# Minibinder designs against a bacterial LRAT domain-containing protein

Target sequence: MKIFYGLLLFPLLSHAAVDIAFLEMRNYKGEIIRLEPSGVFAHIAISYNGAWLHSHPHRGVEIISTENLETMGKVKEIVHLTEFPEITEAQVQTFLNKPYDPEFSWDGSRIYCAELIGKLLGIPPQSMTFKADYWRGRLQHLLVGGLGLSPDDIYKHLKNKRAKFCSTVF

Starting binder: MRKLTKQDKKIVKKAEKVLKNFKKFAKDADEFIIREALLDFVEDMKEDNPDFDVDPEEMTELLLKELGVIPK

Predicted starting complex, target first:
Amino acid sequence: MKIFYGLLLFPLLSHAAVDIAFLEMRNYKGEIIRLEPSGVFAHIAISYNGAWLHSHPHRGVEIISTENLETMGKVKEIVHLTEFPEITEAQVQTFLNKPYDPEFSWDGSRIYCAELIGKLLGIPPQSMTFKADYWRGRLQHLLVGGLGLSPDDIYKHLKNKRAKFCSTVF
Amino acid sequence: MRKLTKQDKKIVKKAEKVLKNFKKFAKDADEFIIREALLDFVEDMKEDNPDFDVDPEEMTELLLKELGVIPK
């Protein structure tokens, strides 16, 4: 018996695609908040079951509607990842309800916005170069150096991966 | 929390205008977003006015209470 029958099962994963939403946020003067030099995004989320998984700075990791995500800022870019399967409930449960990490560390039981998406997508952290203007009094003493990701870092990473192809990368 | 001074009352009035203007481009902003906006405003006030010598977190909390964003 050499009936193949596993082949069709894997195409089920190719029906799922994941979206990454990148948010522009503005300060009280209406100026764009830049977490790093030339950066334009201050928040990030990943699609899950018609909604978004993100780490809210006050509420931690939660599932949120598009309408409620937009209470944080304006969704300015959505990167559509056709080769990336939709995140699973098990992956969501790994992170759900973790508190936000105001120290922007890459390890520990808390998780900040770009850390969540970076870990879900397997994007390695890099040297942090945050410009703490918006989070001034809170970020300056928390930027202890080391490794991390900003939403802009993730955007650049995903843009480089999508180039060229019209879809499949990893 | 301390009693409101003349200076406090002036800052509260300024913050009311700031919040009103902020809501023009962030109409559905939640408490966290409003807190961060007001904290940034307080820090700018301190930078621009050397005599405005307050703890920025404490002043922001006072503003949130006086503007009805959080309970007094």

All structures here were computed, and every binding outcome is a prediction drawn from those models rather than a measurement.

## The binder's third helix

The first design carried E66K, a charge reversal in the binder's third helix, where E66 had no steady contact with the target. Predicted binding was essentially unaffected. K66 made no steady contact either, and although binder E43 stopped packing against target R136, this came at no apparent cost. Position 66 probably lay too far from the target for its charge to matter. The starting binder remained the parent, the best design so far and the base for the next mutation.

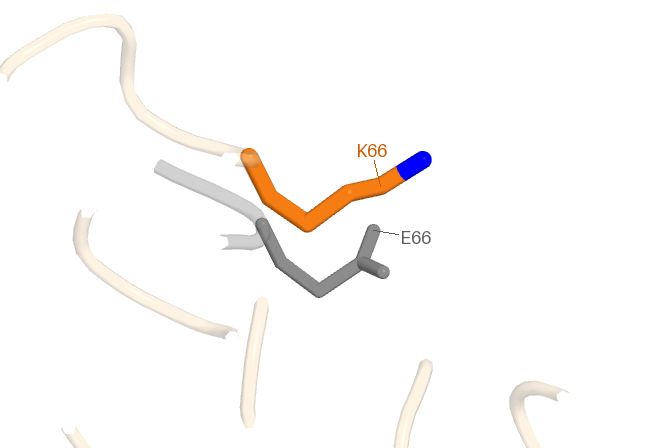
E66K, with the old side chain in gray and the new one in orange; target residues are blue in these close-ups, but none is near enough to be drawn here. Dashes in these pictures mark polar contacts in a single prediction; the discussion ignores those that don't recur across predictions.

## The loop before the second helix

D30S shortened an acidic residue in the loop joining the binder's first and second helices. D30 had hydrogen-bonded to target H56 and formed a salt bridge with target R59. Swapped into the parent, the mutation severely impaired predicted binding. S30 only grazed H56, and both polar interactions were gone. Serine has no charge and less reach than aspartate, so it was probably unable to engage this histidine and arginine. The parent kept D30.

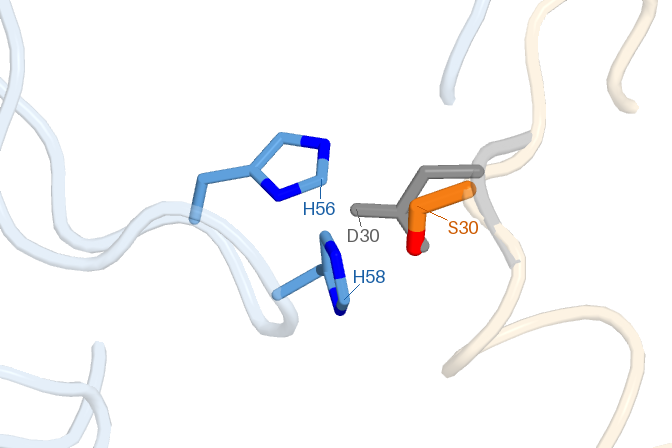
D30S with target H56 and H58, the old binder laid onto the new pose.

## Around target Y28

D40N and F41I were made together in the binder's second helix, where D40 and F41 both packed against target Y28. The variant was expected to bind far more weakly than the parent. It could not be placed on the target with confidence, so its contacts could not be read. Removing a charge and an aromatic ring may have disrupted the pocket around the tyrosine, but the two effects could not be separated. Neither mutation was kept.

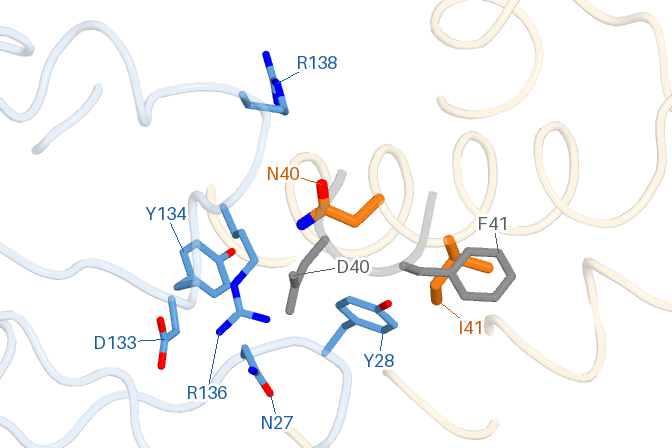
D40N and F41I with nearby target residues, including N27, Y28, R136 and R138.

One turn along the same helix, D44E lengthened an acidic side chain by a methylene group. Binder D44 had packed on and hydrogen-bonded to target Y28 while forming salt bridges with target K29 and R136. The mutation weakened predicted binding. E44 retained the hydrogen bond and the bridge to K29 but lost the packing on Y28 and the bridge to R136. With the charge unchanged, geometry was the likely cause: the shorter aspartate seemed better placed to meet these partners at once. D44 stayed.

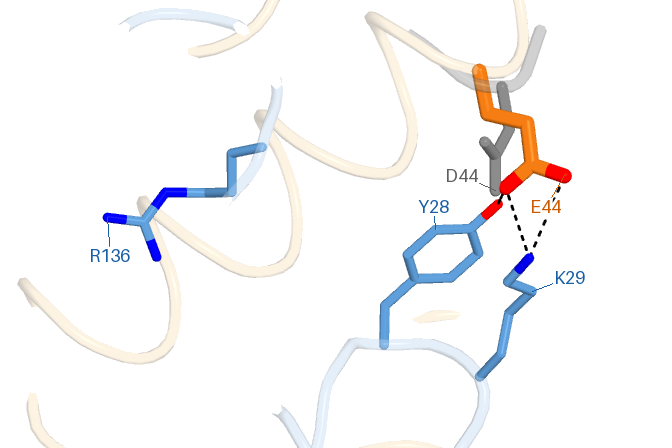
D44E with target Y28, K29 and R136.

## The first helix and its adjoining loop

The next design combined F22A and A29P. F22, in the binder's first helix, had packed on target N27 and Y28, while A29, in the following loop, only brushed target T71. Predicted binding was enhanced, and this design became the parent.

A22 had no steady target contact, and P29 still only brushed T71. New hydrogen bonds appeared elsewhere: binder N21 reached the backbone of target Y28, and the backbones of binder K27 and D30 paired with those of target E70 and T71, respectively. Proline restricts backbone motion and may have held the loop in a shape suited to this pairing, though this design alone could not show which mutation helped.

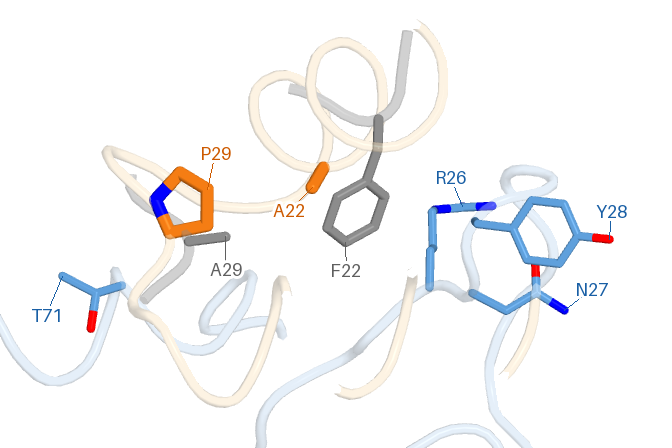
F22A and A29P with target R26, N27, Y28 and T71.

A22F then returned phenylalanine to the position where alanine had no steady contact, leaving P29 in place. Introduced into the new parent, it boosted predicted binding and was carried forward.

F22 again packed on target N27 and Y28. Binder F25 gained contact with target K29, and binder A37 with target Y28, while the hydrogen bonds from binder N21 and K27 disappeared. The ring's packing was apparently worth more than those bonds. This design differed from the start only by A29P, so the proline could now be credited with the earlier gain, which had come despite F22A.

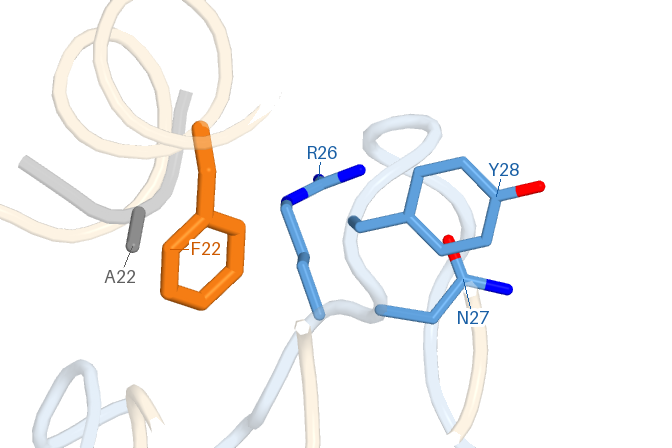
A22F with target R26, N27 and Y28.

## Residues flanking target Y28

A37M enlarged a small residue of the binder's second helix that packed on target Y28. The variant was expected to bind more weakly than the parent. M37 also packed on Y28 and gained no other partner, so the contacts alone did not explain the decline. A long, flexible side chain may have crowded a spot where a methyl group sufficed. A37 was retained.

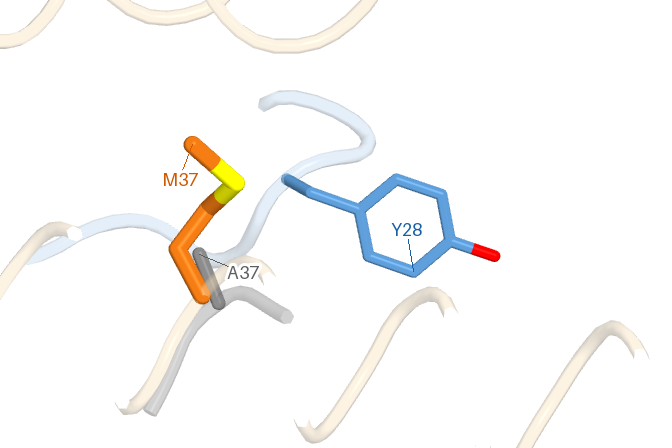
A37M with target Y28.

F25S and E43I were tested together. F25, in the binder's first helix, had lain against target R26, K29 and G30, and E43, in the second helix, against target R136. The pair weakened predicted binding and was dropped.

S25 made only glancing contact with G30, whereas I43 still packed on R136. A new salt bridge between binder K27 and target E70 did not make up the difference. Losing the ring's cover over the target loop was a plausible cause, but so was removing a negative charge beside an arginine, and neither mutation was tested alone.

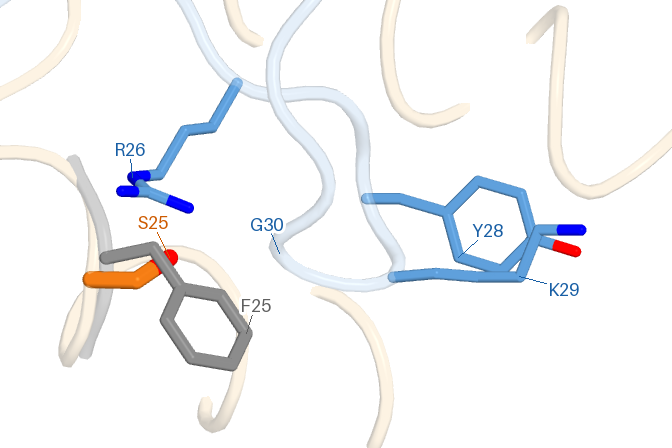
F25S with target R26, Y28, K29 and G30.

## The target's H56–H58 and T71–M72 patches

F32Y added a hydroxyl to a ring near the start of the binder's second helix, where F32 packed on target H56, P57 and H58. Predicted binding was about the same. Y32 packed on the same residues, and elsewhere binder E43 formed a salt bridge with target R136. The ring appeared to do the work, with the hydroxyl tolerated but adding little. The parent kept F32.

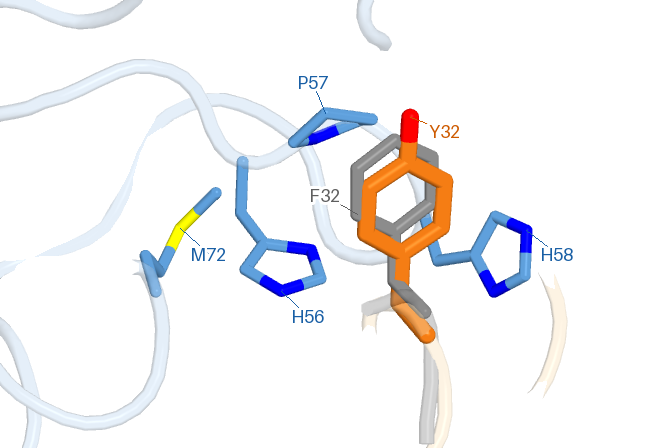
F32Y with target H56, P57, H58 and M72.

The next design paired N21E in the binder's first helix with P29F in the loop. N21 had lightly touched target Y28, and P29 had lightly touched target T71. Together the mutations severely impaired predicted binding, and neither was kept.

E21 had no steady contact, and F29 remained at the fringe of T71. Binder D30 gained packing on target H56 and T71, and binder I33 on target M25, while binder F25 lost target K29. These shifts did not account for so large a drop. Losing the proline's restraint on the loop would fit the earlier result, but N21E could also have contributed.

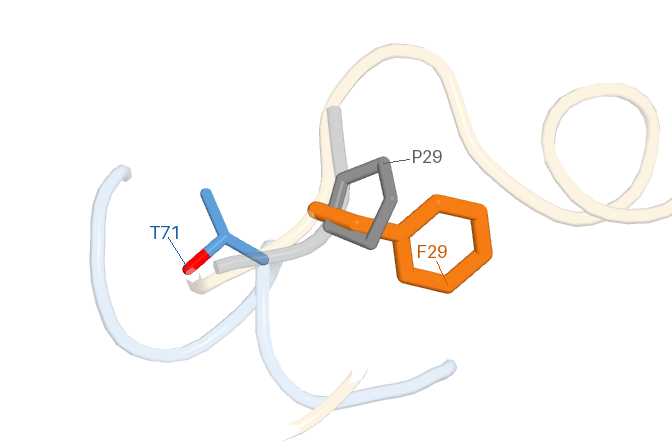
P29F with target T71.

E31Q and F32L changed neighboring residues of the binder's second helix. E31 had only skimmed target H58, while F32 lay across target H56, P57 and H58. The variant was expected to bind far more weakly than the parent and was set aside.

Q31 had no steady contact, and L32 packed on target H56, H58 and R59 but no longer on P57. Binder E36 gained a hydrogen bond to H58, while binder D30 lost its bond to H56 and binder A37 lost target Y28. The leucine may have settled differently and disturbed its neighbors, although this design could not exclude a role for E31Q.

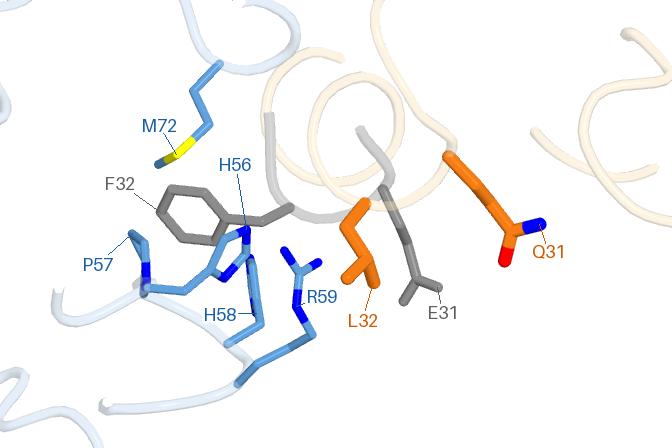
F32L and E31Q with target H56, P57, H58, R59 and M72.

F32L was then made alone, again replacing the ring that covered target H56, P57 and H58. It greatly weakened predicted binding and was not kept.

L32 packed only on H58 and R59. Binder E36 again hydrogen-bonded to H58 but lost its salt bridge with target R138. The bond from binder D30 to H56 broke again, and binder F25 lost target K29. The leucine was thus enough to cause a large drop without E31Q, probably because a branched aliphatic group could not reproduce the ring's flat face.

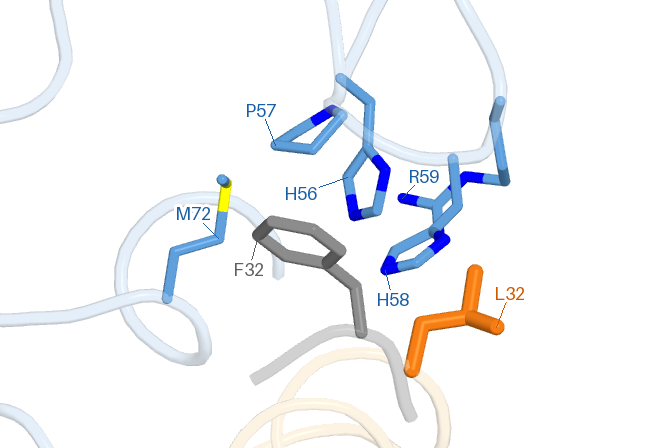
F32L with target H56, P57, H58, R59 and M72.

I33H placed a polar ring at the next position of the helix, where binder I33 packed on target M72. Predicted binding was sharply diminished, and the parent stood.

H33 actually made more contacts, packing on target M25 and M72 and hydrogen-bonding to the backbone of T71 and M72. Binder E43 also formed a salt bridge with target R136. The contacts therefore did not explain the result. One possibility was that burying a bulkier, polar group between methionines cost more than the hydrogen bonds returned.

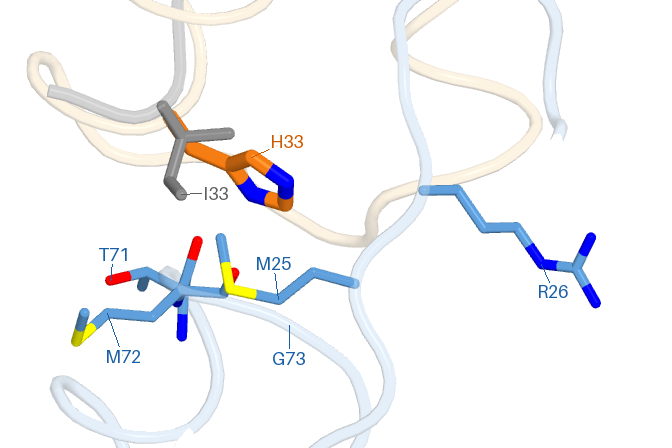
I33H with target M25, R26, T71, M72 and G73.

F32M offered a flexible hydrophobic chain in place of the binder ring on target H56, P57 and H58. In the parent, this change severely impaired predicted binding, so F32 stayed. M32 reached both histidines but missed P57. Leucine and methionine had now both lost P57 and fared badly, while tyrosine had kept it and matched phenylalanine. This suggested that the patch needed an aromatic ring, with hydrophobicity alone being insufficient.

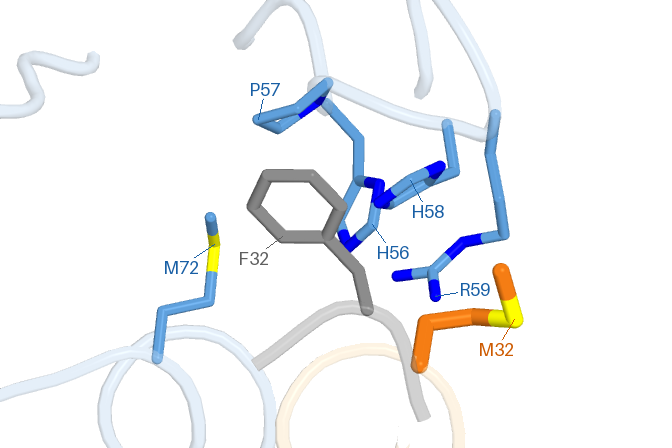
F32M with target H56, P57, H58, R59 and M72.

I33V trimmed a methyl group from the binder residue that packed on target M72. The variant was expected to bind more strongly than the parent and took its place. V33 still packed on M72, and no new contact explained the gain. Taken with the histidine result, it suggested a tight, nonpolar space in which the smaller valine fitted more comfortably.

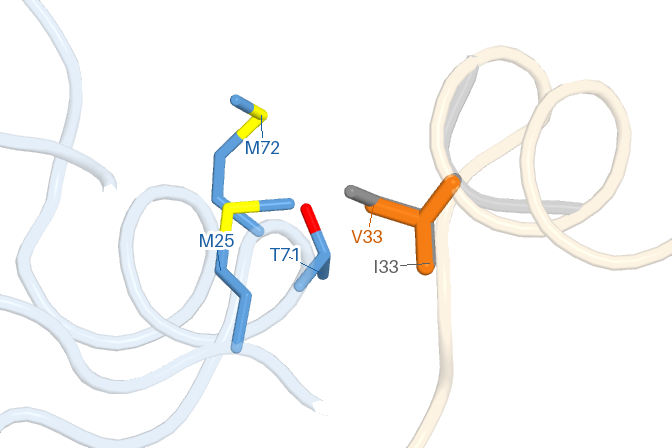
I33V with target M25, T71 and M72.

## The binder loop between target H56 and T71

D30S was tested again, now alongside P29 and V33. In this parent, binder D30 hydrogen-bonded to target H56 and paired through its backbone with target T71. The mutation greatly weakened predicted binding and was not kept.

S30 preserved the backbone bond and packed on T71, but it lost the bond to H56. That loss was common to both serine designs, pointing to the carboxylate's interaction with H56 as a likely key contribution of D30.

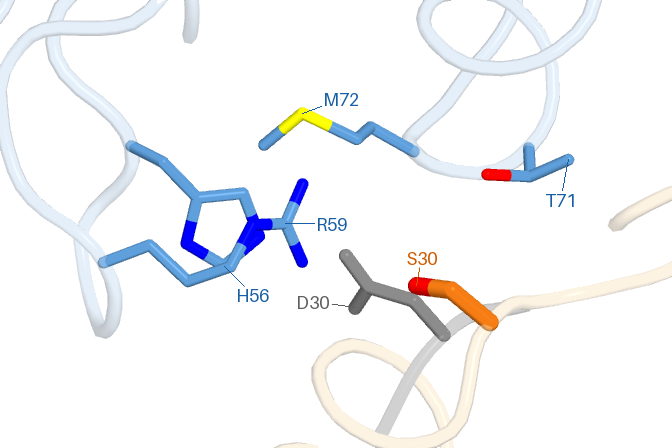
D30S with target H56, R59, T71 and M72.

D30Y and E31F replaced adjacent acidic binder residues with aromatic ones. D30 had bonded to target H56 and T71, and E31 had grazed target H58. Predicted binding was sharply diminished, and the parent was retained. The modeled pose was too uncertain to assign contacts. Loss of the aspartate would fit the serine results, but added bulk or the missing charge at position 31 could also have mattered.

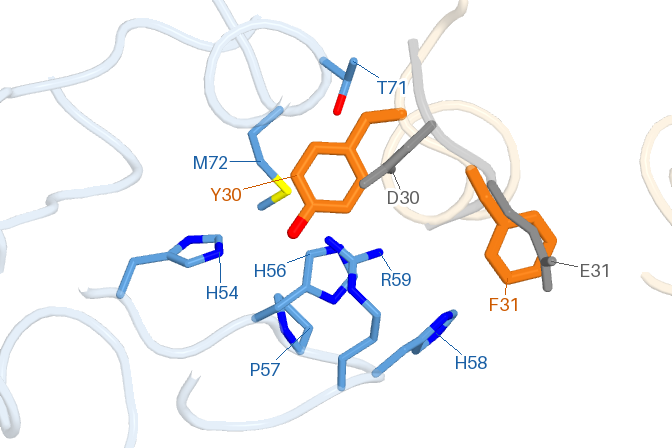
D30Y and E31F with target residues including H56, H58, R59 and T71, the variant laid onto the earlier design's pose.

## The resulting binder

The best design overall carried A29P and I33V. It was predicted to bind far better than the starting binder, and its interface was modeled with confidence.

Final binder: MRKLTKQDKKIVKKAEKVLKNFKKFAKDPDEFVIREALLDFVEDMKEDNPDFDVDPEEMTELLLKELGVIPK

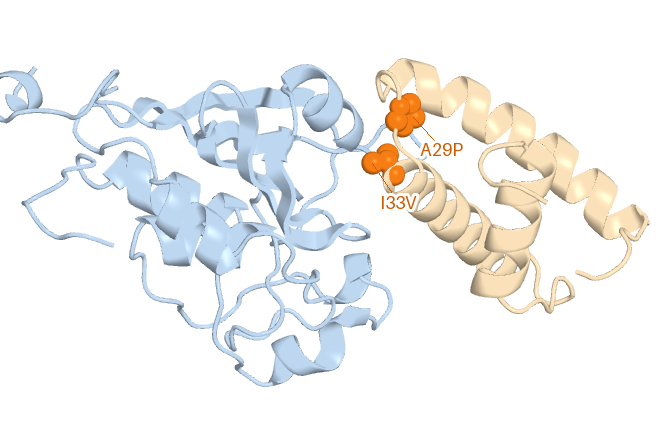
The whole final complex, with the target in pale blue, the binder in pale orange and the side chains that differ from the start as orange spheres.

## What the predictions favor on this target

The predictions favored a close-fitting pocket around target Y28, formed by binder V18, F22, A37, D40, F41 and D44. Phenylalanine was preferred to alanine at 22, and alanine to methionine at 37. Position 44 favored aspartate, which reached target Y28, K29 and R136 together, while binder D40 also formed a salt bridge with R136 in the final model. Binder F25 covered target K29 and G30. The evidence for keeping F25, D40, F41 and E43 came only from paired mutations, and V18 was never varied.

At the target's H56–H58 and T71–M72 patches, the models favored proline at binder position 29, probably to shape the loop, and aspartate at 30 to hydrogen-bond with H56. Position 32 needed an aromatic ring, phenylalanine or tyrosine, across H56, P57 and H58. Position 33 did best with a small, nonpolar valine against M72.

The predictions argued against serine at 30, aliphatic side chains at 32, histidine at 33 and longer side chains at 37 or 44. Reversing a charge away from the interface made no clear difference, and extra contacts did not reliably mean stronger predicted binding.